Researcher: The target is Mu-like prophage protein gp16, from Pseudomonadota.

Target sequence: MRLTKEKAIQLIHIAKQQLCMDELSYRMLLNELTGKNSTKQMTIIQLIKVLEAMENKGFKKTTKRHHSPTTENAKVNSLIAHKIRAIWIDMHKQGLVRDGSENALNAFVRGVVNPIYAKRGMNIQVLNVGALRDDMASLVLERLKKWQARGGL

Starting binder: SDDDELDELIDALRMKAINEIIIIAVKSRDLTKVLKEYGFDNPYNFAAYYLGFRVQVVEDYYERKGIDDEEALDAEIDALEIERDKLIDILSQ

Backbone model:
């Protein structure tokens, strides 16, 4: 069965969600591959090119369910995320950050970690502080502590 | 080295995307709608992303090159905070 434009757009949307792509990374991919920042204006050939690139980033066209989250990962992420949030709020009180909201913190986190994942060639995109794992959680925490210390003097 | 050149290219492509978003937003009749389409609630959120990226690039450079000059690093970060504030001003007009 031929892939229709509507089906290709649906698969791209699913791939964006499955790969946890933030909007900037998604629009970068679209623009780099096609010169367009929206699938609405793309030909079927351009849509297939985008989908192939997302497959190279680890998207799979399967409909089979997966269960992979663990309670241990959720607890660790919650503790580290709590510390990061507390520092962010304190830095906002100090005047070091202009917006103390969770959404602004998430934007900062995406700016720090997603470029690192891209340079490592990893198909990982972080959307929020709660999704930080392992070395990235430590990196963000350490860099915020250093930034706060510079400004607290 | 070839690895450093690839990393710099990837960072440059991200800067290119950031600059294109700024151009689109500034030319738009509805700047807030443009920013939300790219996943940012407002200019402050976009500027936070920008600052996080720029600071990460500078700190990674100092680590990769073994540069142990905290005063120079602090000066670069201070300059980036000024750029962040200017970006907020541009996007808040």
């Amino acid at each position: 069965m031929r892939l229709t434009k509507e089906k290709a757009i649906q698969l791209i949307h699913i791939a964006k969600q499955q790969l946890c792509m933030d909007e900037l990374s998604y629009r970068m991919l679209l623009n780099e591959l096609t010169g367009k920042n929206s699938t609405k204006q793309m030909t079927i050939i351009q849509l297939i090119k985008v989908l192939e690139a997302m497959e190279n980033k680890g998207f799979k066209k399967t409909t089979k369910r997966h269960h992979s989250p663990t309670t241990e990962n959720a607890k660790v992420n919650s503790l580290i995320a709590h510390k990061i949030r507390a520092i962010w709020i304190d830095m906002h009180k100090q005047g070091l950050v202009r917006d103390g909201s969770e959404n602004a913190l998430n934007a900062f986190v995406r700016g720090v970690v997603n470029p690192i994942y891209a340079k490592r060639g990893m198909n990982i995109q972080v959307l929020n502080v709660g999704a930080l794992r392992d070395d990235m959680a430590s990196l963000v925490l350490e860099r915020l502590k250093k930034w706060q210390a510079r400004g607290g003097l | 080295s070839d690895d450093d050149e690839l990393d710099e290219l990837i960072d440059a492509l991200r800067m290119k995307a950031i600059n294109e978003i700024i151009i689109i937003a500034v030319k738009s009749r509805d700047l807030t709608k443009v920013l939300k389409e790219y996943g940012f609630d407002n200019p402050y959120n976009f500027a936070a992303y920008y600052l996080g990226f720029r600071v990460q690039v500078v700190e990674d450079y100092y680590e990769r090159k073994g540069i142990d000059d905290e005063e120079a690093l602090d000066a670069e970060i201070d300059a980036l905070e000024i750029e962040r504030d200017k970006l907020i001003d541009i996007l808040s007009q």

Modeller: All structures here are computer models, and all effects on binding are predicted from them rather than measured.

Researcher: In the binder's helix 3, F53 rests against target G111 and P115 and makes a backbone-to-backbone hydrogen bond with G111. What does F53I do?

Modeller: It scores far below the starting design, which remains our template. The mutant cannot be placed reliably on the target, so its contacts are unknown. Glycine and proline probably offer a shallow surface that a flat ring covers better than a branched side chain.

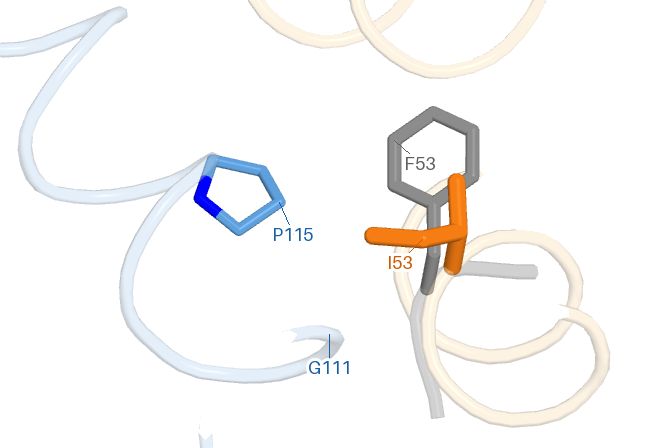
F53I overlaid on the template's pose beside target G111 and P115, with the old side chain gray, the new one orange and target residues blue. The close-ups each come from a single predicted structure, whose polar contacts are dashed; the text follows the consensus of the predictions, so the two can differ.

Researcher: And F53N, putting a polar amide against the same target pair?

Modeller: That is also predicted to be severely damaging, with no dependable binding mode. Since neither a smaller hydrophobic residue nor a polar one substitutes, the ring's size and shape seem to matter.

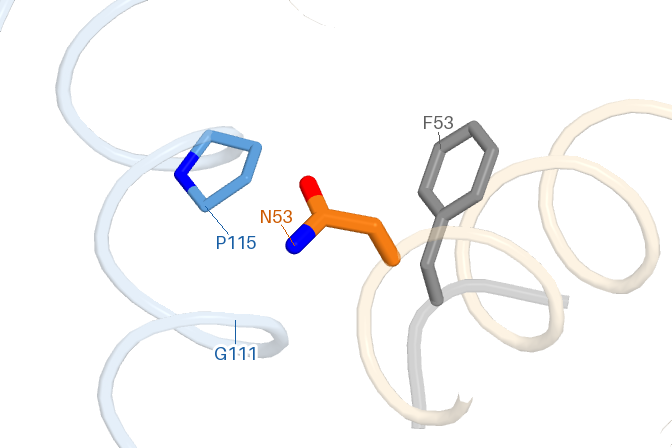
F53N with target G111 and P115.

Researcher: Binder D41, in a loop, hydrogen bonds to target N103. How does D41N fare?

Modeller: It scores far below the template, and its placement is uncertain. Asparagine keeps the size but loses the charge and trades an acceptor oxygen for a donor group. The link to N103 may depend on the carboxylate being a strong acceptor.

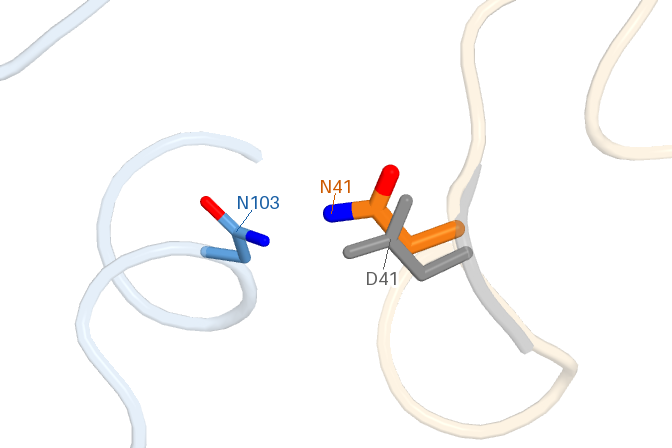
D41N overlaid on the template's pose, with target N103.

Researcher: What about I24K in the binder's helix 1, where isoleucine has no consistent contact with the target?

Modeller: This mutant scores above the template and takes its place. The lysine only grazes target N37, while binder N45 gains a hydrogen bond to the backbone of target N103. The benefit may be indirect, as the lysine's own contact explains little.

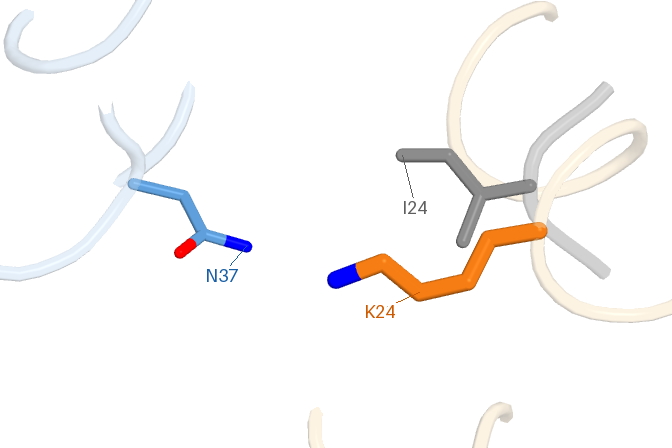
I24K with target N37.

Researcher: Binder Q56, in helix 3, lies against target V112 and I116 and hydrogen bonds to K119. What happens with Q56K?

Modeller: The mutation is predicted to be highly damaging, and no reliable complex emerges. Lysine cannot accept a hydrogen bond from target K119, and it probably brings charge repulsion to that spot as well.

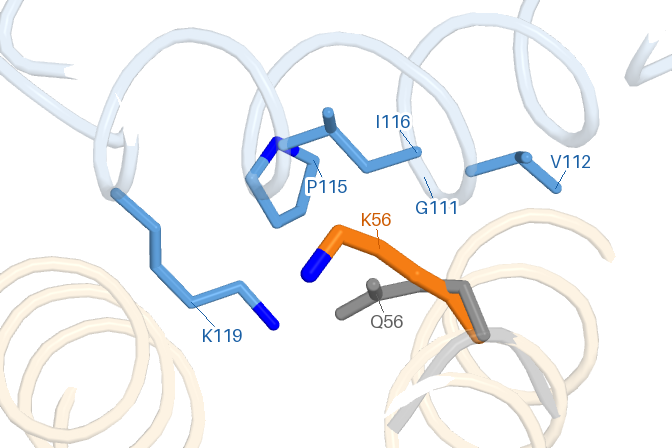
Q56K overlaid on the template's pose, with target residues including V112, I116 and K119.

Researcher: On the same helix, binder G52 just brushes target F108, G111 and V112. How does G52Y score?

Modeller: Far below the template, with no trustworthy arrangement of the two chains. Glycine likely lets the binder's helix approach the target's closely, leaving too little room for a tyrosine ring.

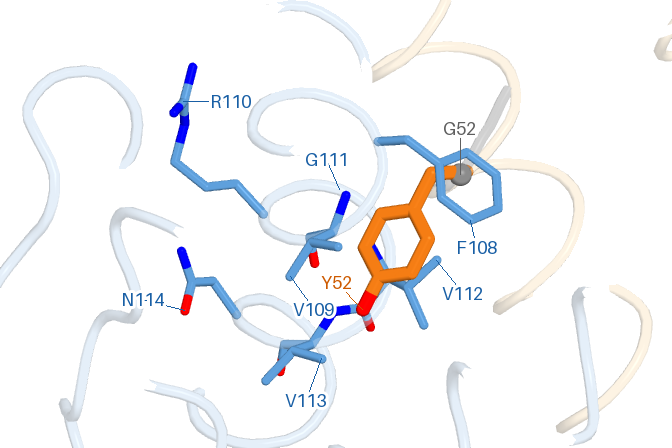
G52Y overlaid on the template's pose, with target residues F108 through N114.

Researcher: I77 in the binder's helix 4 leans on target R150. What comes of I77L?

Modeller: It is predicted to be advantageous, so the template now carries I24K/I77L. Leucine still meets R150, and elsewhere binder R84 comes close to target R98, a pairing of like charges that hardly explains a gain. Leucine generally suits helices better than isoleucine, which may contribute.

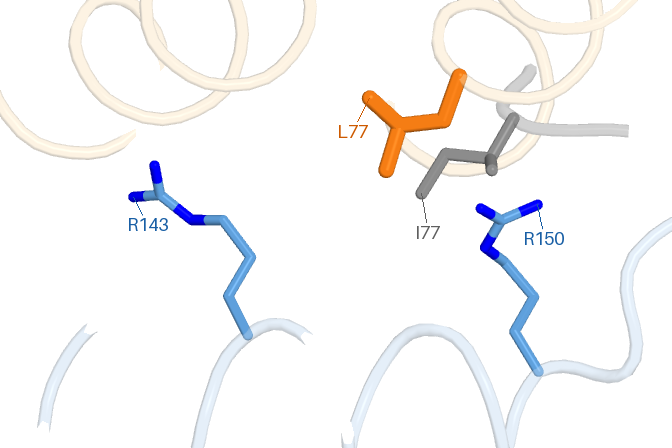
I77L with target R143 and R150.

Researcher: Binder E59, in helix 3, lies along target R143 and forms a salt bridge with it. What is the prediction for E59K?

Modeller: The mutant scores far below the template and has no well-defined position on the target. Reversing the charge presumably turns attraction to R143 into repulsion, though this mutation alone cannot separate losing the acid from adding a base.

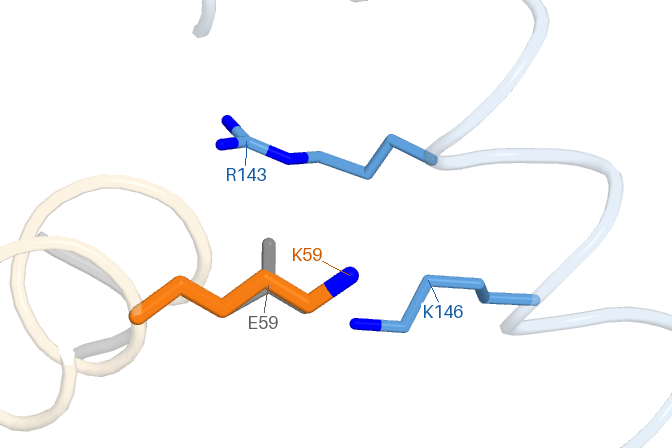
E59K overlaid on the template's pose, with target R143 and K146.

Researcher: In helix 4, binder D78 forms a salt bridge with target R150. What does D78E do?

Modeller: It is predicted to be tolerated, with no real change, and the template keeps D78. The longer glutamate makes no persistent target contact, which suggests that this particular salt bridge contributes little.

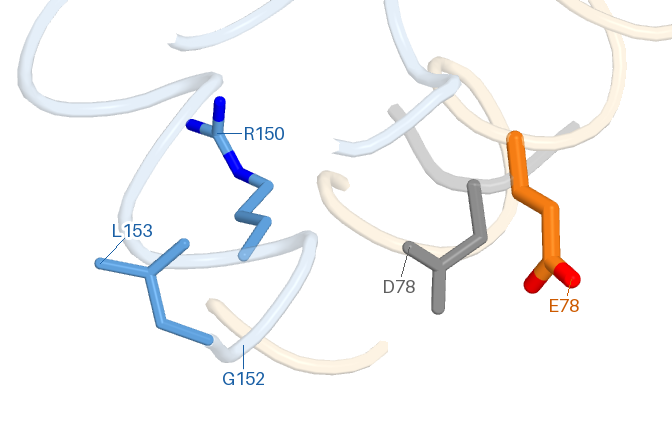
D78E with target R150, G152 and L153.

Researcher: Binder V55, in helix 3, makes only glancing contact with target R143. How does V55M compare?

Modeller: It scores above the template, which becomes I24K/V55M/I77L. Methionine reaches target W147. Meanwhile binder Q56 switches its hydrogen bond from target K119 to R143, and binder F53 loses its backbone bond to target G111. A long, flexible, nonpolar side chain against the tryptophan ring plausibly supplies the gain, although the rearrangement may also matter.

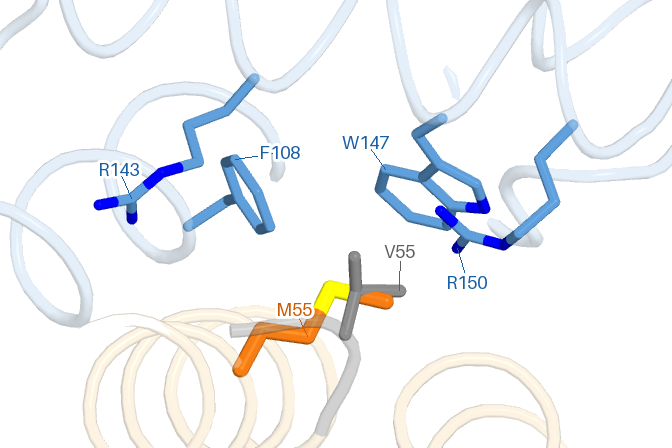
V55M with target F108, R143, W147 and R150.

Researcher: Binder L77 sits against target R150. What if it becomes polar, with L77Q?

Modeller: The mutant scores about level with the template, so leucine stays. Glutamine keeps the contact with R150. Like leucine, it suits helices and does not branch next to the backbone, so shape may count for more here than hydrophobicity.

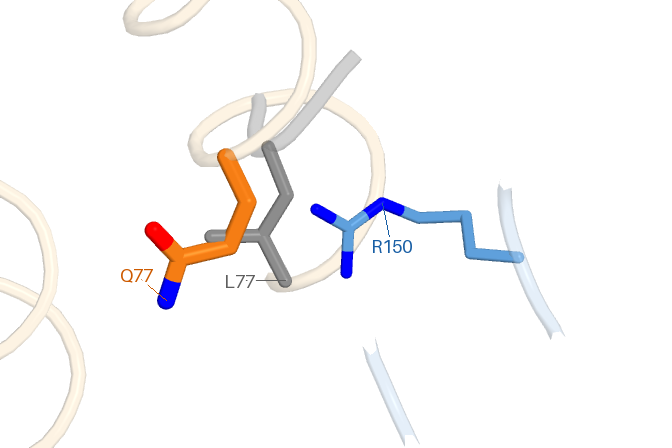
L77Q with target R150.

Researcher: In this template, binder E59 still touches target R143, though without the salt bridge. What about E59Q?

Modeller: That is predicted to be neutral, and E59 is retained. Glutamine contacts R143 and hydrogen bonds to it, while the binder shifts and its E63 forms a salt bridge with the same arginine. A negative charge at 59 thus seems dispensable here, perhaps because E63 compensates. The earlier trouble with lysine more likely comes from its positive charge.

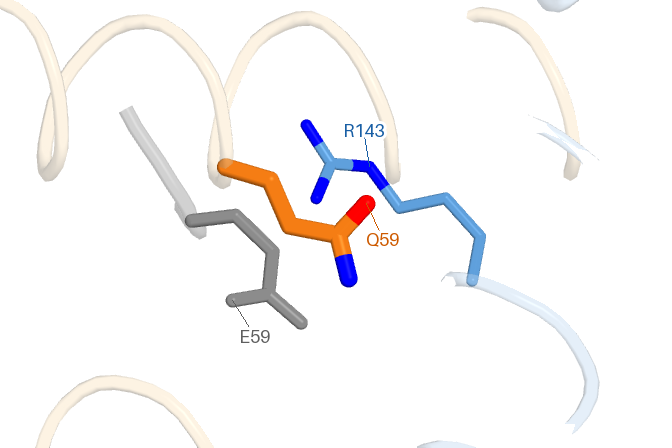
E59Q with target R143.

Researcher: Binder Q56 now touches target I116 and hydrogen bonds to R143. How does Q56R fare?

Modeller: It scores below the template and is not kept. Arginine preserves the I116 contact but lacks the hydrogen bond, and binder D11 no longer nestles against target K119. Together with Q56K, this suggests that a positive side chain fits poorly near target K119 and R143.

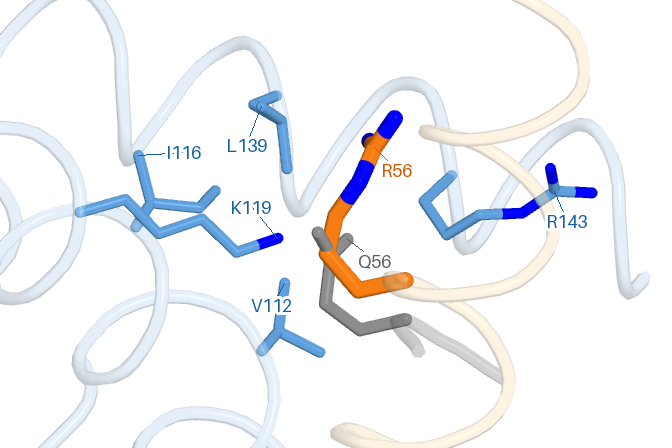
Q56R with target V112, I116, K119, L139 and R143.

Researcher: N45, in the binder's helix 3, hydrogen bonds to the backbone of target N103. What does N45H give?

Modeller: Essentially no predicted change, so the template keeps N45. Histidine hydrogen bonds to target D99 instead and rests against N103 and A104. One set of contacts appears to stand in for the other.

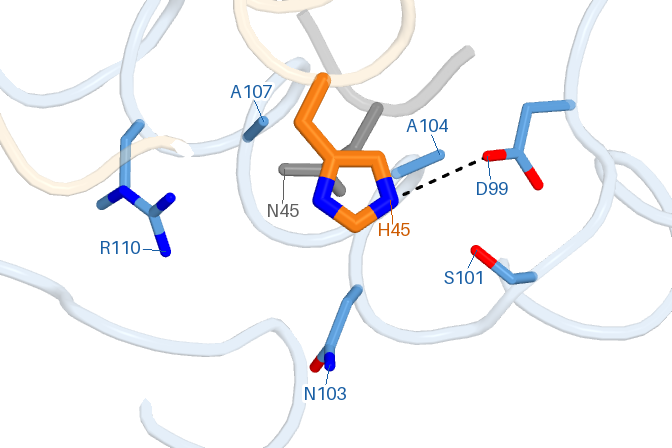
N45H with target residues including D99, N103 and A104.

Researcher: Binder E70, in helix 4, has no steady partner on the target. And E70N?

Modeller: It scores about the same and is not carried forward. Asparagine finds no partner either, so the charge at this position probably matters little to the interface.

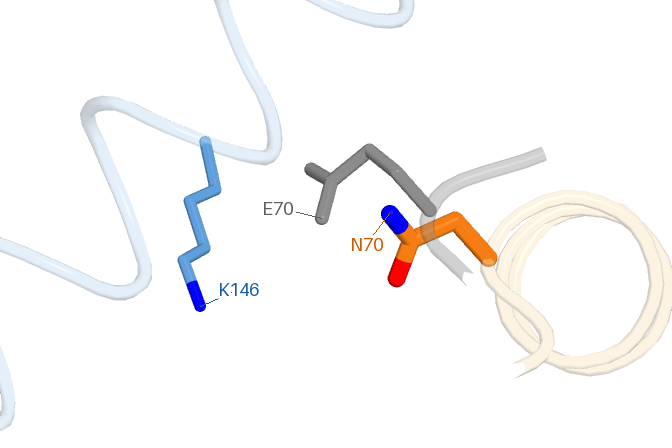
E70N with target K146.

Researcher: In helix 1, binder D7 touches target K119. What is the effect of D7E?

Modeller: The mutation is predicted to be tolerated without benefit, and D7 stays. Glutamate also touches K119, and binder Y49 picks up a contact with target L24. The flexible lysine can presumably accommodate either length of acid.

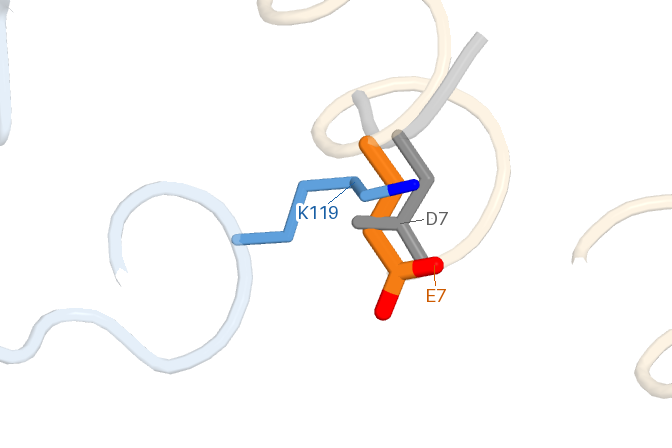
D7E with target K119.

Researcher: Binder L9, also in helix 1, makes no lasting target contact. How does L9F score?

Modeller: On a par with the template, which is unchanged. Phenylalanine does not engage the target consistently either, so its extra surface apparently goes unused.

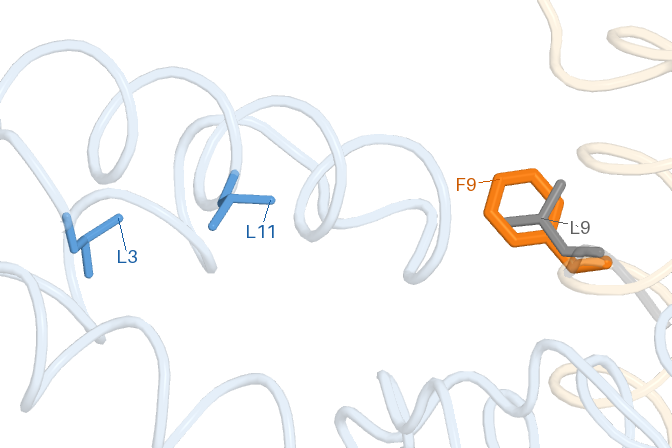
L9F with target L3 and L11.

Researcher: Which design comes out best overall?

Modeller: I24K/V55M/I77L. It scores far above the starting design and its interface is modelled with confidence, though whether it really binds is unknown.

Final binder: SDDDELDELIDALRMKAINEIIIKAVKSRDLTKVLKEYGFDNPYNFAAYYLGFRMQVVEDYYERKGIDDEEALDAELDALEIERDKLIDILSQ

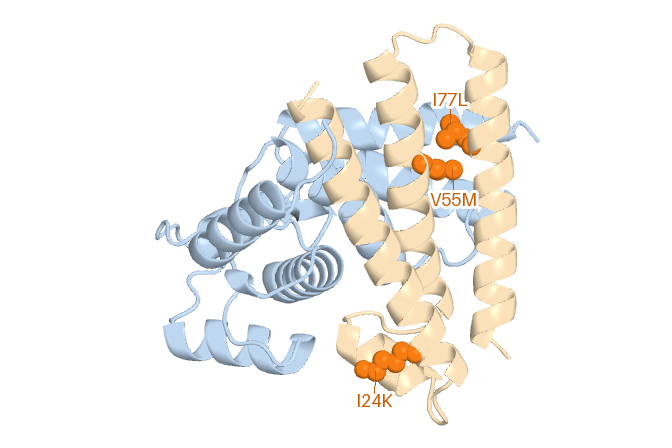
The whole final complex, with the target pale blue, the binder pale orange and the side chains of I24K/V55M/I77L as orange spheres.

Researcher: What does this target want from a binder?

Modeller: The predictions favor a closely fitting helix 3. Binder A48 meets target F108, and binder Y49 covers target A107, R110 and G111, although neither is varied here. Position 52 appears to need a very small residue, and position 53 an aromatic ring over target G111 and P115. At 55, methionine is preferred to valine and joins binder L51 against target W147.

Around that core, the models favor acidic or neutral polar groups facing the target's positive residues. Binder Q56 hydrogen bonds to target R143, and either glutamate or glutamine serves at 59. Binder D11 and D60 pair with target K119, binder D78 and E81 with target R150, and binder D85 with target R98. Not every bridge need be essential, as D78E suggests. Near target N103, the binder does better with aspartate than asparagine at 41, while 45 accepts asparagine or histidine. At 77, leucine or glutamine is favored over isoleucine, and lysine helps at 24 for reasons that remain unclear.

The tested changes at binder positions 7, 9, 70 and 78 make little difference. For predicted binding, the things to avoid are bulk at 52, loss of the ring at 53, loss of the carboxylate at 41, and positive charge at 56 or 59.